The target is the transcriptional regulator RutR from Gammaproteobacteria: MAIREYIRLKLEVSRDHPQASKLFCLEMLQGAPLLMGELTGDLKALVDEKSAIVSGWIDRGKLAPVDPQHLIFMIWATTQHYADFATQVEAVTGATLQDAAFFEQTVDNVQRMIIEGIRVR

The starting binder is a nanobody: EVQLVESGGGVVQPGGSLRLSCAASGFTDGISIMYWYRQAAGIERELIASITSTGGTIYVDSVKGRFTISRDNSENTMYLQMNSLRAEDTGLYYCAKLVFYRGLRFMPGLYALYWGQGTLVTVSS

In silico complex, binder last:
Amino acid sequence: MAIREYIRLKLEVSRDHPQASKLFCLEMLQGAPLLMGELTGDLKALVDEKSAIVSGWIDRGKLAPVDPQHLIFMIWATTQHYADFATQVEAVTGATLQDAAFFEQTVDNVQRMIIEGIRVR
Amino acid sequence: EVQLVESGGGVVQPGGSLRLSCAASGFTDGISIMYWYRQAAGIERELIASITSTGGTIYVDSVKGRFTISRDNSENTMYLQMNSLRAEDTGLYYCAKLVFYRGLRFMPGLYALYWGQGTLVTVSS
Repeated sequence: MAIREYIRLKLEVSRDHPQASKLFCLEMLQGAPLLMGELTGDLKALVDEKSAIVSGWIDRGKLAPVDPQHLIFMIWATTQHYADFATQVEAVTGATLQDAAFFEQTVDNVQRMIIEGIRVR
Repeated sequence: EVQLVESGGGVVQPGGSLRLSCAASGFTDGISIMYWYRQAAGIERELIASITSTGGTIYVDSVKGRFTISRDNSENTMYLQMNSLRAEDTGLYYCAKLVFYRGLRFMPGLYALYWGQGTLVTVSS
């Protein structure tokens, strides 16, 4: 399932490029002083394109009715948390995504929770 | 394969100028920010300037008015013009590039941070 694989890839990016995620997060929190043009242009266009793909899956009965943009934001927020707030994660659990067992546990839990929320019943 | 290669470092007297270059190769489409960082001996790398693919720039206060970041998209090269150099500008200067999506399919919001190897700037009498 493409969404399942996308969640894993997002967690791999959070594991492998946590400073990239943090830099993006800081830019957004500051009101995108460098990236606003890219957000309203290229990123918006990409999200619109991917939202249309998700809508097509819903129309064909492959997914439950959900707002595609909210799905995309949920996937981003839940996966990037482990990079952007790795200090919190480590303080609470004793681990980060650099721990292979914790990484796989994280993938399994985030995938399960999101997939169960969007599957057709 | 992606690569960032800095050049233009050297020895210069206080008050002098240098122009650093960062050649980027192997990168494809997407939104990006490029950065200059510097690292003095015994100190963590510090961000000094950033530039987007559309030309927006930010500088830290210690270099404002003295350093100018620019990029030439046709040559995939970023520059740092450093004027009025001071002894405290001595250090290893790194180019970095944040590329925050590589969508060919359903892949929004993927990103990576890439680093060059650094070029040494020494400001001394």

The site on RutR is mostly helical. It offers nonpolar and aromatic side chains, including Tyr6, Leu9, Val13, Phe24 and Trp76, and charged ones such as Glu38 and Lys50. The nanobody's CDR3 covers much of this surface, while CDR1 and CDR2 meet a target loop running from Pro33 to Leu35. Numbering is sequential along each chain and follows no antibody scheme. All structures and binding outcomes here come from computation rather than measurement.

What does lysine in place of Leu110 do in the binder's CDR3?

Result: Predicted binding is reduced. Leu110 rests against the target's Leu9, Lys10 and Val13, and the candidate has no reliable modelled placement. A positive charge probably suits neither the nonpolar patch nor the target's nearby lysine.

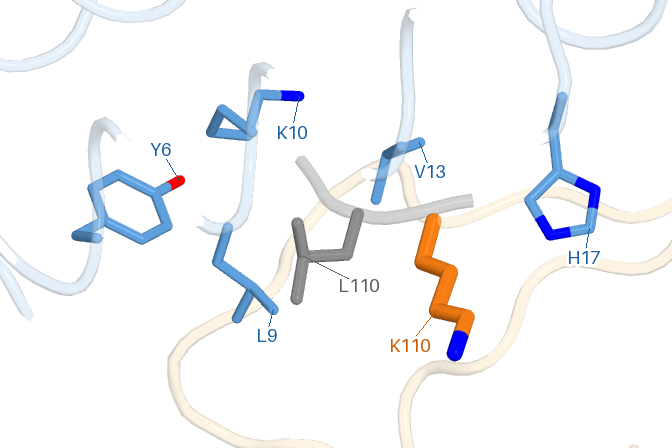
Lysine in place of Leu110 near target Leu9, Lys10 and Val13, with the old side chain gray, the new one orange and target residues blue. In every panel, a dashed line is a polar contact in that particular model; the text goes by what most predictions agree on, which may be fewer bonds.

How does a candidate fare with arginine in place of Thr52, tyrosine in place of Ile58 and phenylalanine in place of Pro108?

Result: Computed binding goes down. Thr52 and Ile58 originally meet the target loop, while Pro108 nestles among target Tyr6, Leu46, Lys50 and Trp76. The larger replacements may not fit, but the binder's position is uncertain and no single substitution can be blamed.

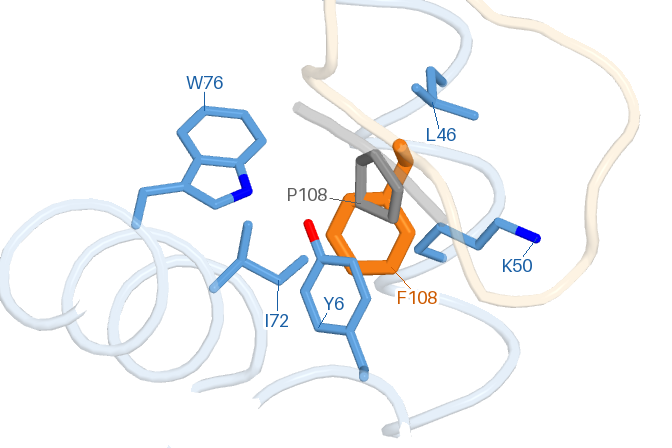
Phenylalanine in place of Pro108, with target Tyr6, Leu46, Lys50 and Trp76.

What follows from arginine in place of Ile58, proline in place of Met107 and glutamate in place of Ala112?

Result: The combination is expected to hurt. Beforehand, Ile58 touches target Pro33 and Leu34, Met107 touches Tyr6 and Leu9, and Ala112 touches His17. No dependable complex emerges afterward, so the new charges and the stiffer backbone all remain possible causes.

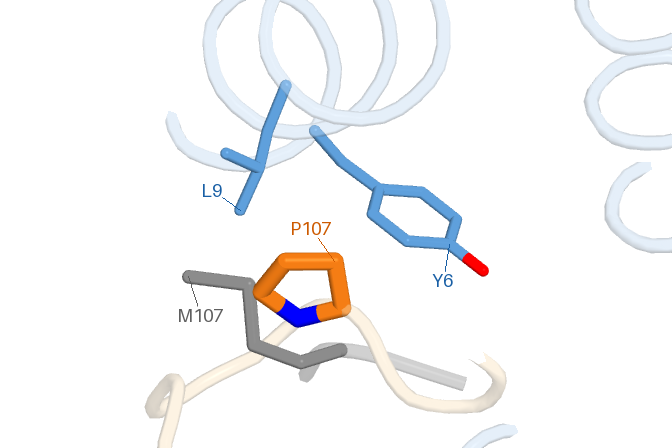
Proline in place of Met107, with target Tyr6 and Leu9.

What is the effect of lysine in place of Tyr111?

Result: The predicted effect is negative. This CDR3 tyrosine lies against target Val13, Ala20 and Ser21 and hydrogen-bonds to that serine. The candidate cannot be placed confidently, plausibly because a flexible, charged chain is a poor stand-in for the ring.

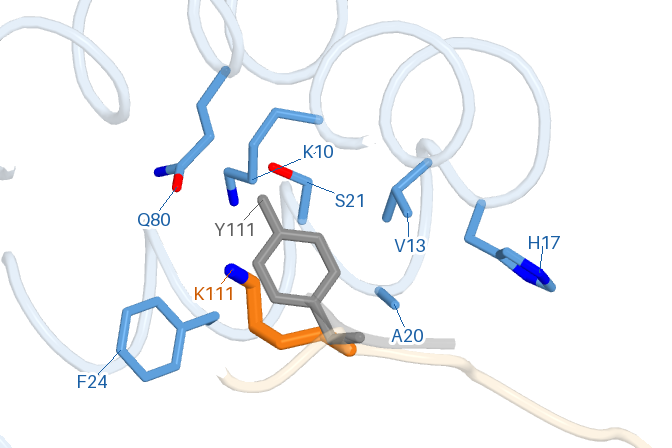
Lysine in place of Tyr111, with target Val13, Ala20, Ser21 and Phe24.

What happens in CDR2 with methionine in place of Thr57?

Result: Predicted binding is essentially unchanged. Either residue only grazes target Leu34, which suggests a peripheral position. The starting sequence remains the working design.

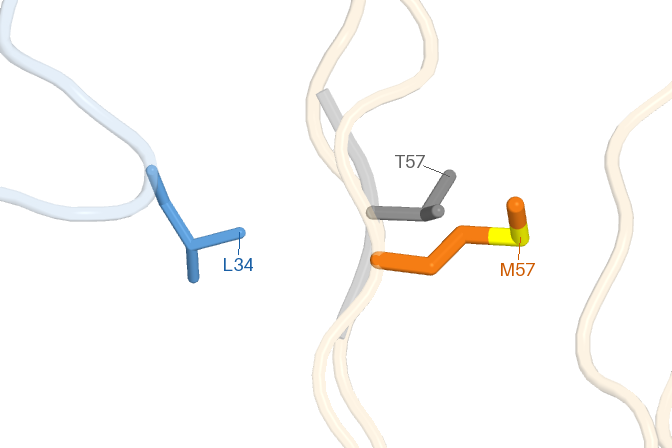
Methionine in place of Thr57, with target Leu34.

How does serine in place of Thr52 compare?

Result: Predicted binding is improved, and this candidate becomes the working design. Both residues sit against target Leu34, so the contacts do not explain the gain. Dropping a methyl group may let CDR2 settle more comfortably.

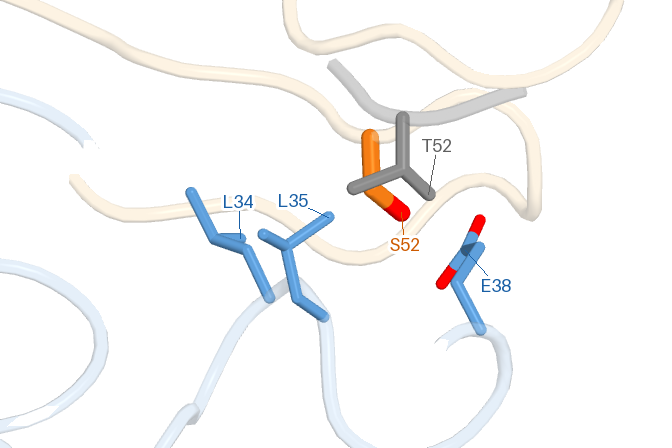
Serine in place of Thr52, with target Leu34, Leu35 and Glu38.

What comes of valine in place of Tyr35, isoleucine in place of Gly56 and glutamine in place of Pro108?

Result: Computed binding goes down. Ile56 gains packing against target Leu34, but Val35 loses the tyrosine's contact with target Leu23. Gln108 keeps target Leu46 and hydrogen-bonds to Glu49, yet gives up the backbone hydrogen bonds to target Tyr6 and Trp76. The binder's Met107 and Leu113 also shed contacts, and the losses seem to outweigh the gains.

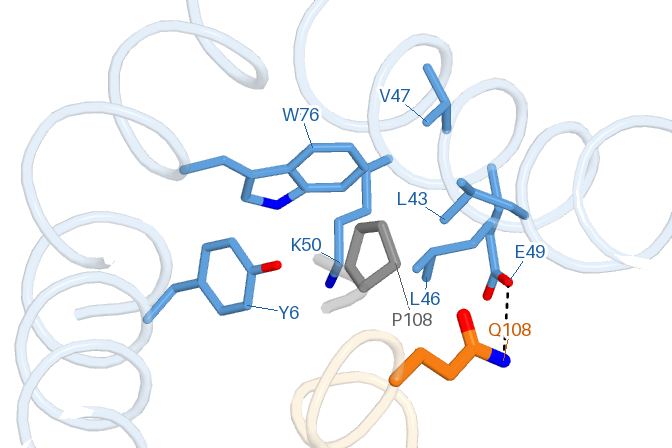
Glutamine in place of Pro108, with target Tyr6, Leu46, Glu49 and Trp76.

What about leucine in place of Ile58, tyrosine in place of Arg105 and leucine in place of Phe106?

Result: Computed binding stays about level, and the working design stands. Leu58 preserves the packing on target Pro33 and Leu34. Binder positions 105 and 106 go from brushing target Lys50 to hydrogen-bonding with it through their backbones, which many residues could do.

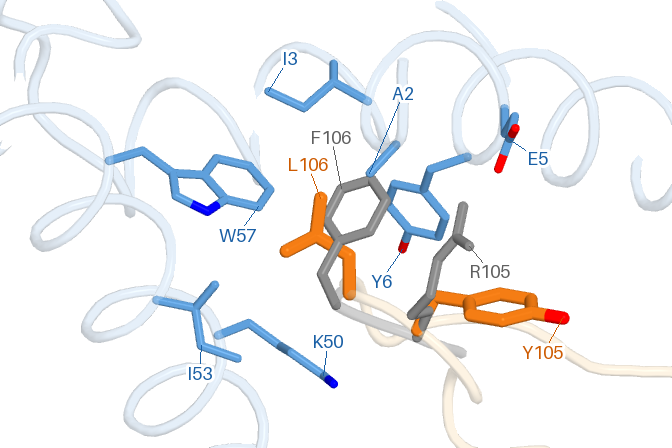
Tyrosine in place of Arg105 and leucine in place of Phe106, with target Tyr6 and Lys50.

How does the binder respond to aspartate in place of Ser53, isoleucine in place of Phe100 and serine in place of Arg105?

Result: Computed binding goes up, and all three substitutions enter the working design. Ile100 retains contact with target Phe24 and Leu35, and Ser105 gains a backbone hydrogen bond to target Lys50. However, Asp53 loses the hydrogen bond to target Glu38, and binder Ile31 leaves target Asp42. The benefit cannot be assigned to any one substitution.

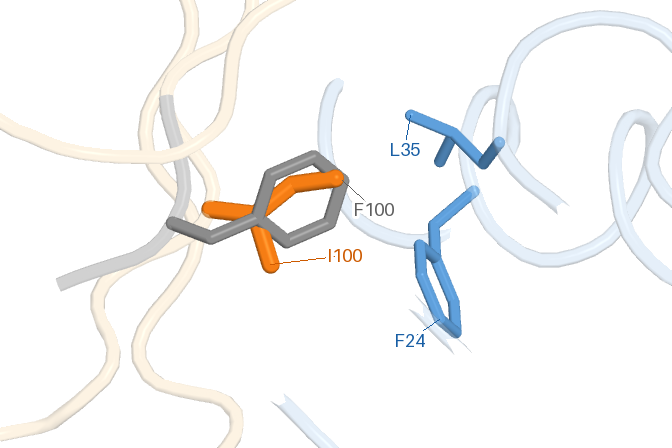
Isoleucine in place of Phe100, with target Phe24 and Leu35.

What does methionine in place of Leu98 do near the base of CDR3?

Result: It is expected to hurt. Leucine touches target Ala20, whereas methionine also reaches Leu23 and Phe24. The wider contact does not account for the decline, though confining a more flexible side chain could carry a cost.

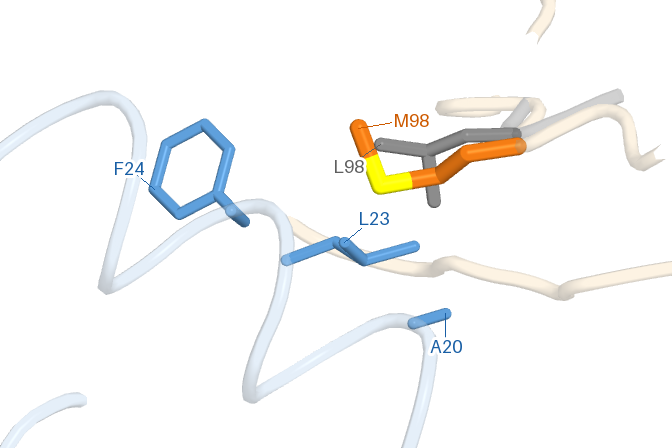
Methionine in place of Leu98, with target Ala20, Leu23 and Phe24.

How does leucine in place of Ile100 fare?

Result: Predicted binding is reduced. Leucine keeps target Phe24 but loses Leu35, while binder Phe106 picks up target Trp57. Both phenylalanine and isoleucine reach Leu35 from position 100, so side-chain shape may matter here.

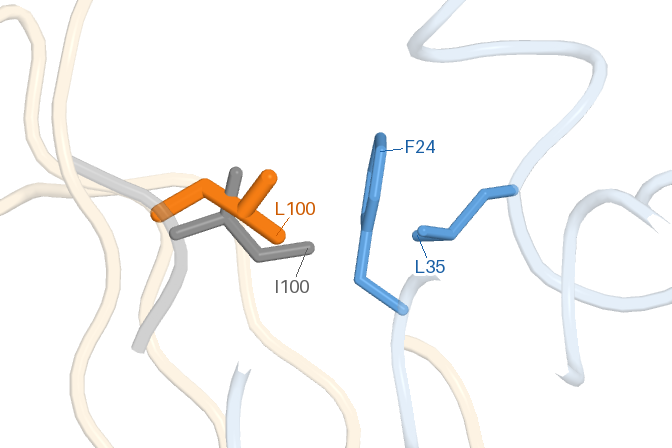
Leucine in place of Ile100, with target Phe24 and Leu35.

What happens with leucine in place of Ile33, phenylalanine in place of Ser52 and valine in place of Tyr111?

Result: Computed binding drops sharply. In the working design, Ile33 and Ser52 meet the target loop, and Tyr111 spans target Val13, Ala20, Ser21 and Phe24 while hydrogen-bonding to Gln80. The candidate finds no trustworthy arrangement. Crowding at position 52 and loss of the tyrosine ring could both contribute.

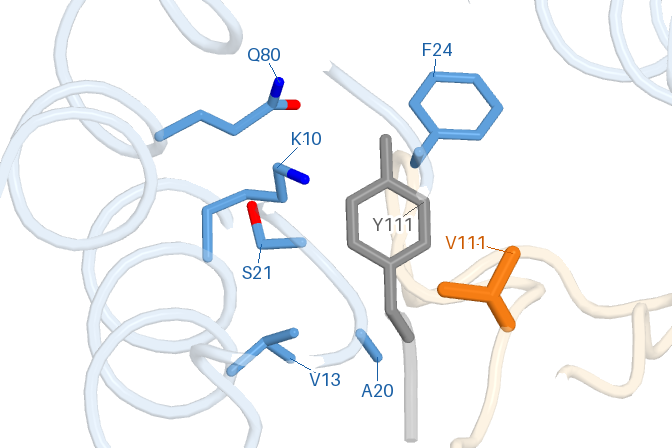
Valine in place of Tyr111, with target Val13, Phe24 and Gln80.

What follows from asparagine in place of Ser52, glutamate in place of Leu98 and asparagine in place of Pro108?

Result: The predicted effect is strongly negative. Ser52 originally contacts target Leu34, Leu98 contacts Ala20, and Pro108 contacts Tyr6, Leu46 and Trp76. Where the candidate sits is unclear, but burying extra polar or charged groups against these surfaces is probably costly.

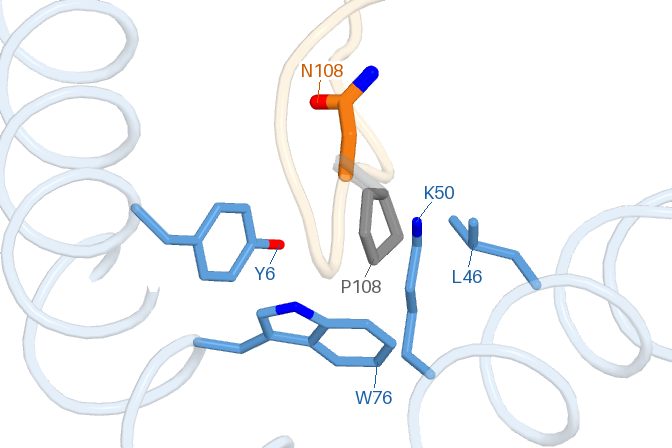
Asparagine in place of Pro108, with target Tyr6, Leu46 and Trp76.

What is the effect of leucine in place of Ser105?

Result: Predicted binding is reduced. The backbone hydrogen bond to target Lys50 is present with either residue, leaving the difference unexplained.

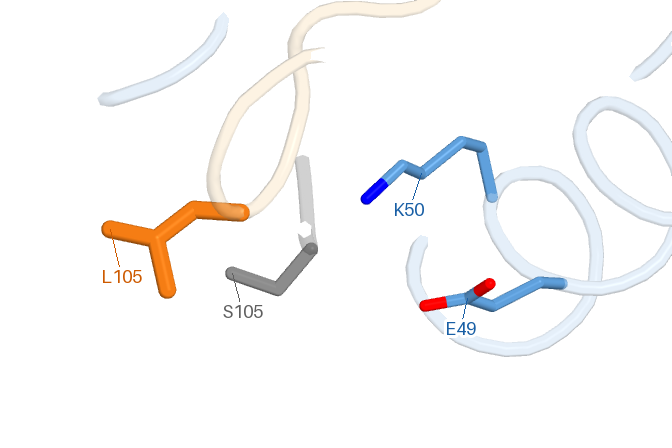
Leucine in place of Ser105, with target Glu49 and Lys50.

What comes of arginine in place of Ile58, isoleucine in place of Leu110 and glutamate in place of Ala112?

Result: Together they are expected to hurt. Arg58 keeps its loop contacts and adds a salt bridge to target Glu27 and a hydrogen bond to Gln30. Ile110 still meets target Leu9 and Val13, and Glu112 still meets target His17. These contacts offer no clear cause, although stripping water from the new charges may cost more than the bonds repay.

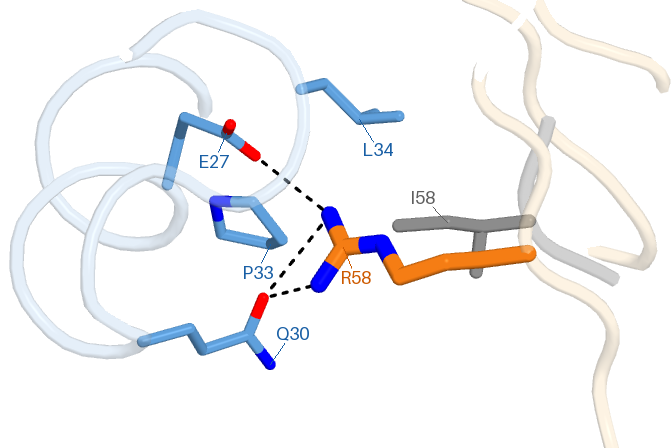
Arginine in place of Ile58, with target Glu27, Gln30, Pro33 and Leu34.

What does threonine in place of Arg102 do?

Result: Predicted binding is greatly improved, and the substitution joins the working design. Both residues touch target Asp42, but binder Leu104 now lies against target Leu46 and Glu49 and forms a backbone hydrogen bond to Lys50. The shorter side chain may allow this stretch of CDR3 to sit closer to the helix.

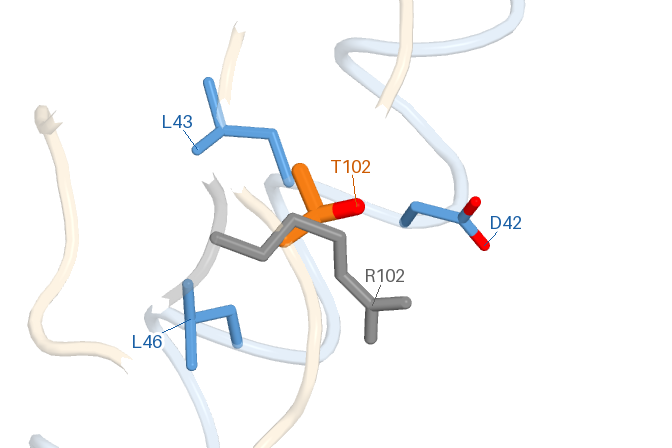
Threonine in place of Arg102, with target Asp42, Leu43 and Leu46.

The best design overall carries Ser52, Asp53, Ile100, Thr102 and Ser105, and its predicted binding is far better than that of the start: EVQLVESGGGVVQPGGSLRLSCAASGFTDGISIMYWYRQAAGIERELIASISDTGGTIYVDSVKGRFTISRDNSENTMYLQMNSLRAEDTGLYYCAKLVIYTGLSFMPGLYALYWGQGTLVTVSS

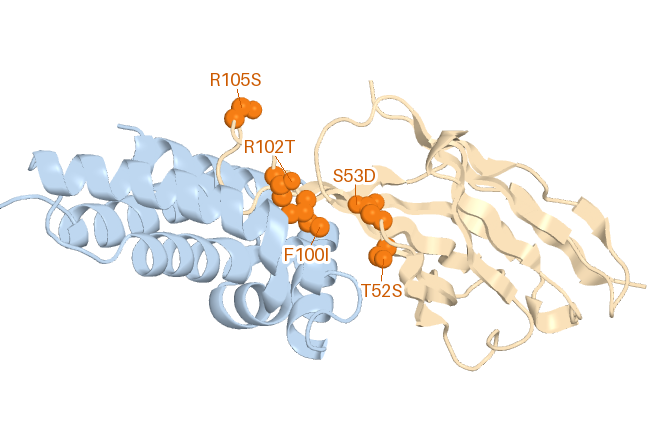
The final complex, with the target pale blue, the binder pale orange and side chains that differ from the start as orange spheres.

For this target, the predictions favor a largely nonpolar CDR3 laid along the helices. Binder Pro108 fits against target Tyr6 and Trp76, Leu110 covers target Leu9, and Tyr111 combines ring packing with hydrogen bonds to target Ser21 and Gln80. Leucine is preferred to methionine at binder position 98, and isoleucine to leucine at 100. Small polar residues do well at 102 and 105, with Thr102 accompanying the new contacts of Leu104. At the target loop around Leu34, binder Ile33 and Ile58 supply aliphatic packing beside a small Ser52. Binder Asp53 is not shown to help on its own, and it sits near the like charge of target Glu38.

The predictions argue against lysine at binder positions 110 and 111 and leucine at 105. They also disfavor replacing Pro108, enlarging residue 52 or adding charge at 58, 98 or 112, though that evidence comes only from combined substitutions. A close fit appears to matter more here than added contacts.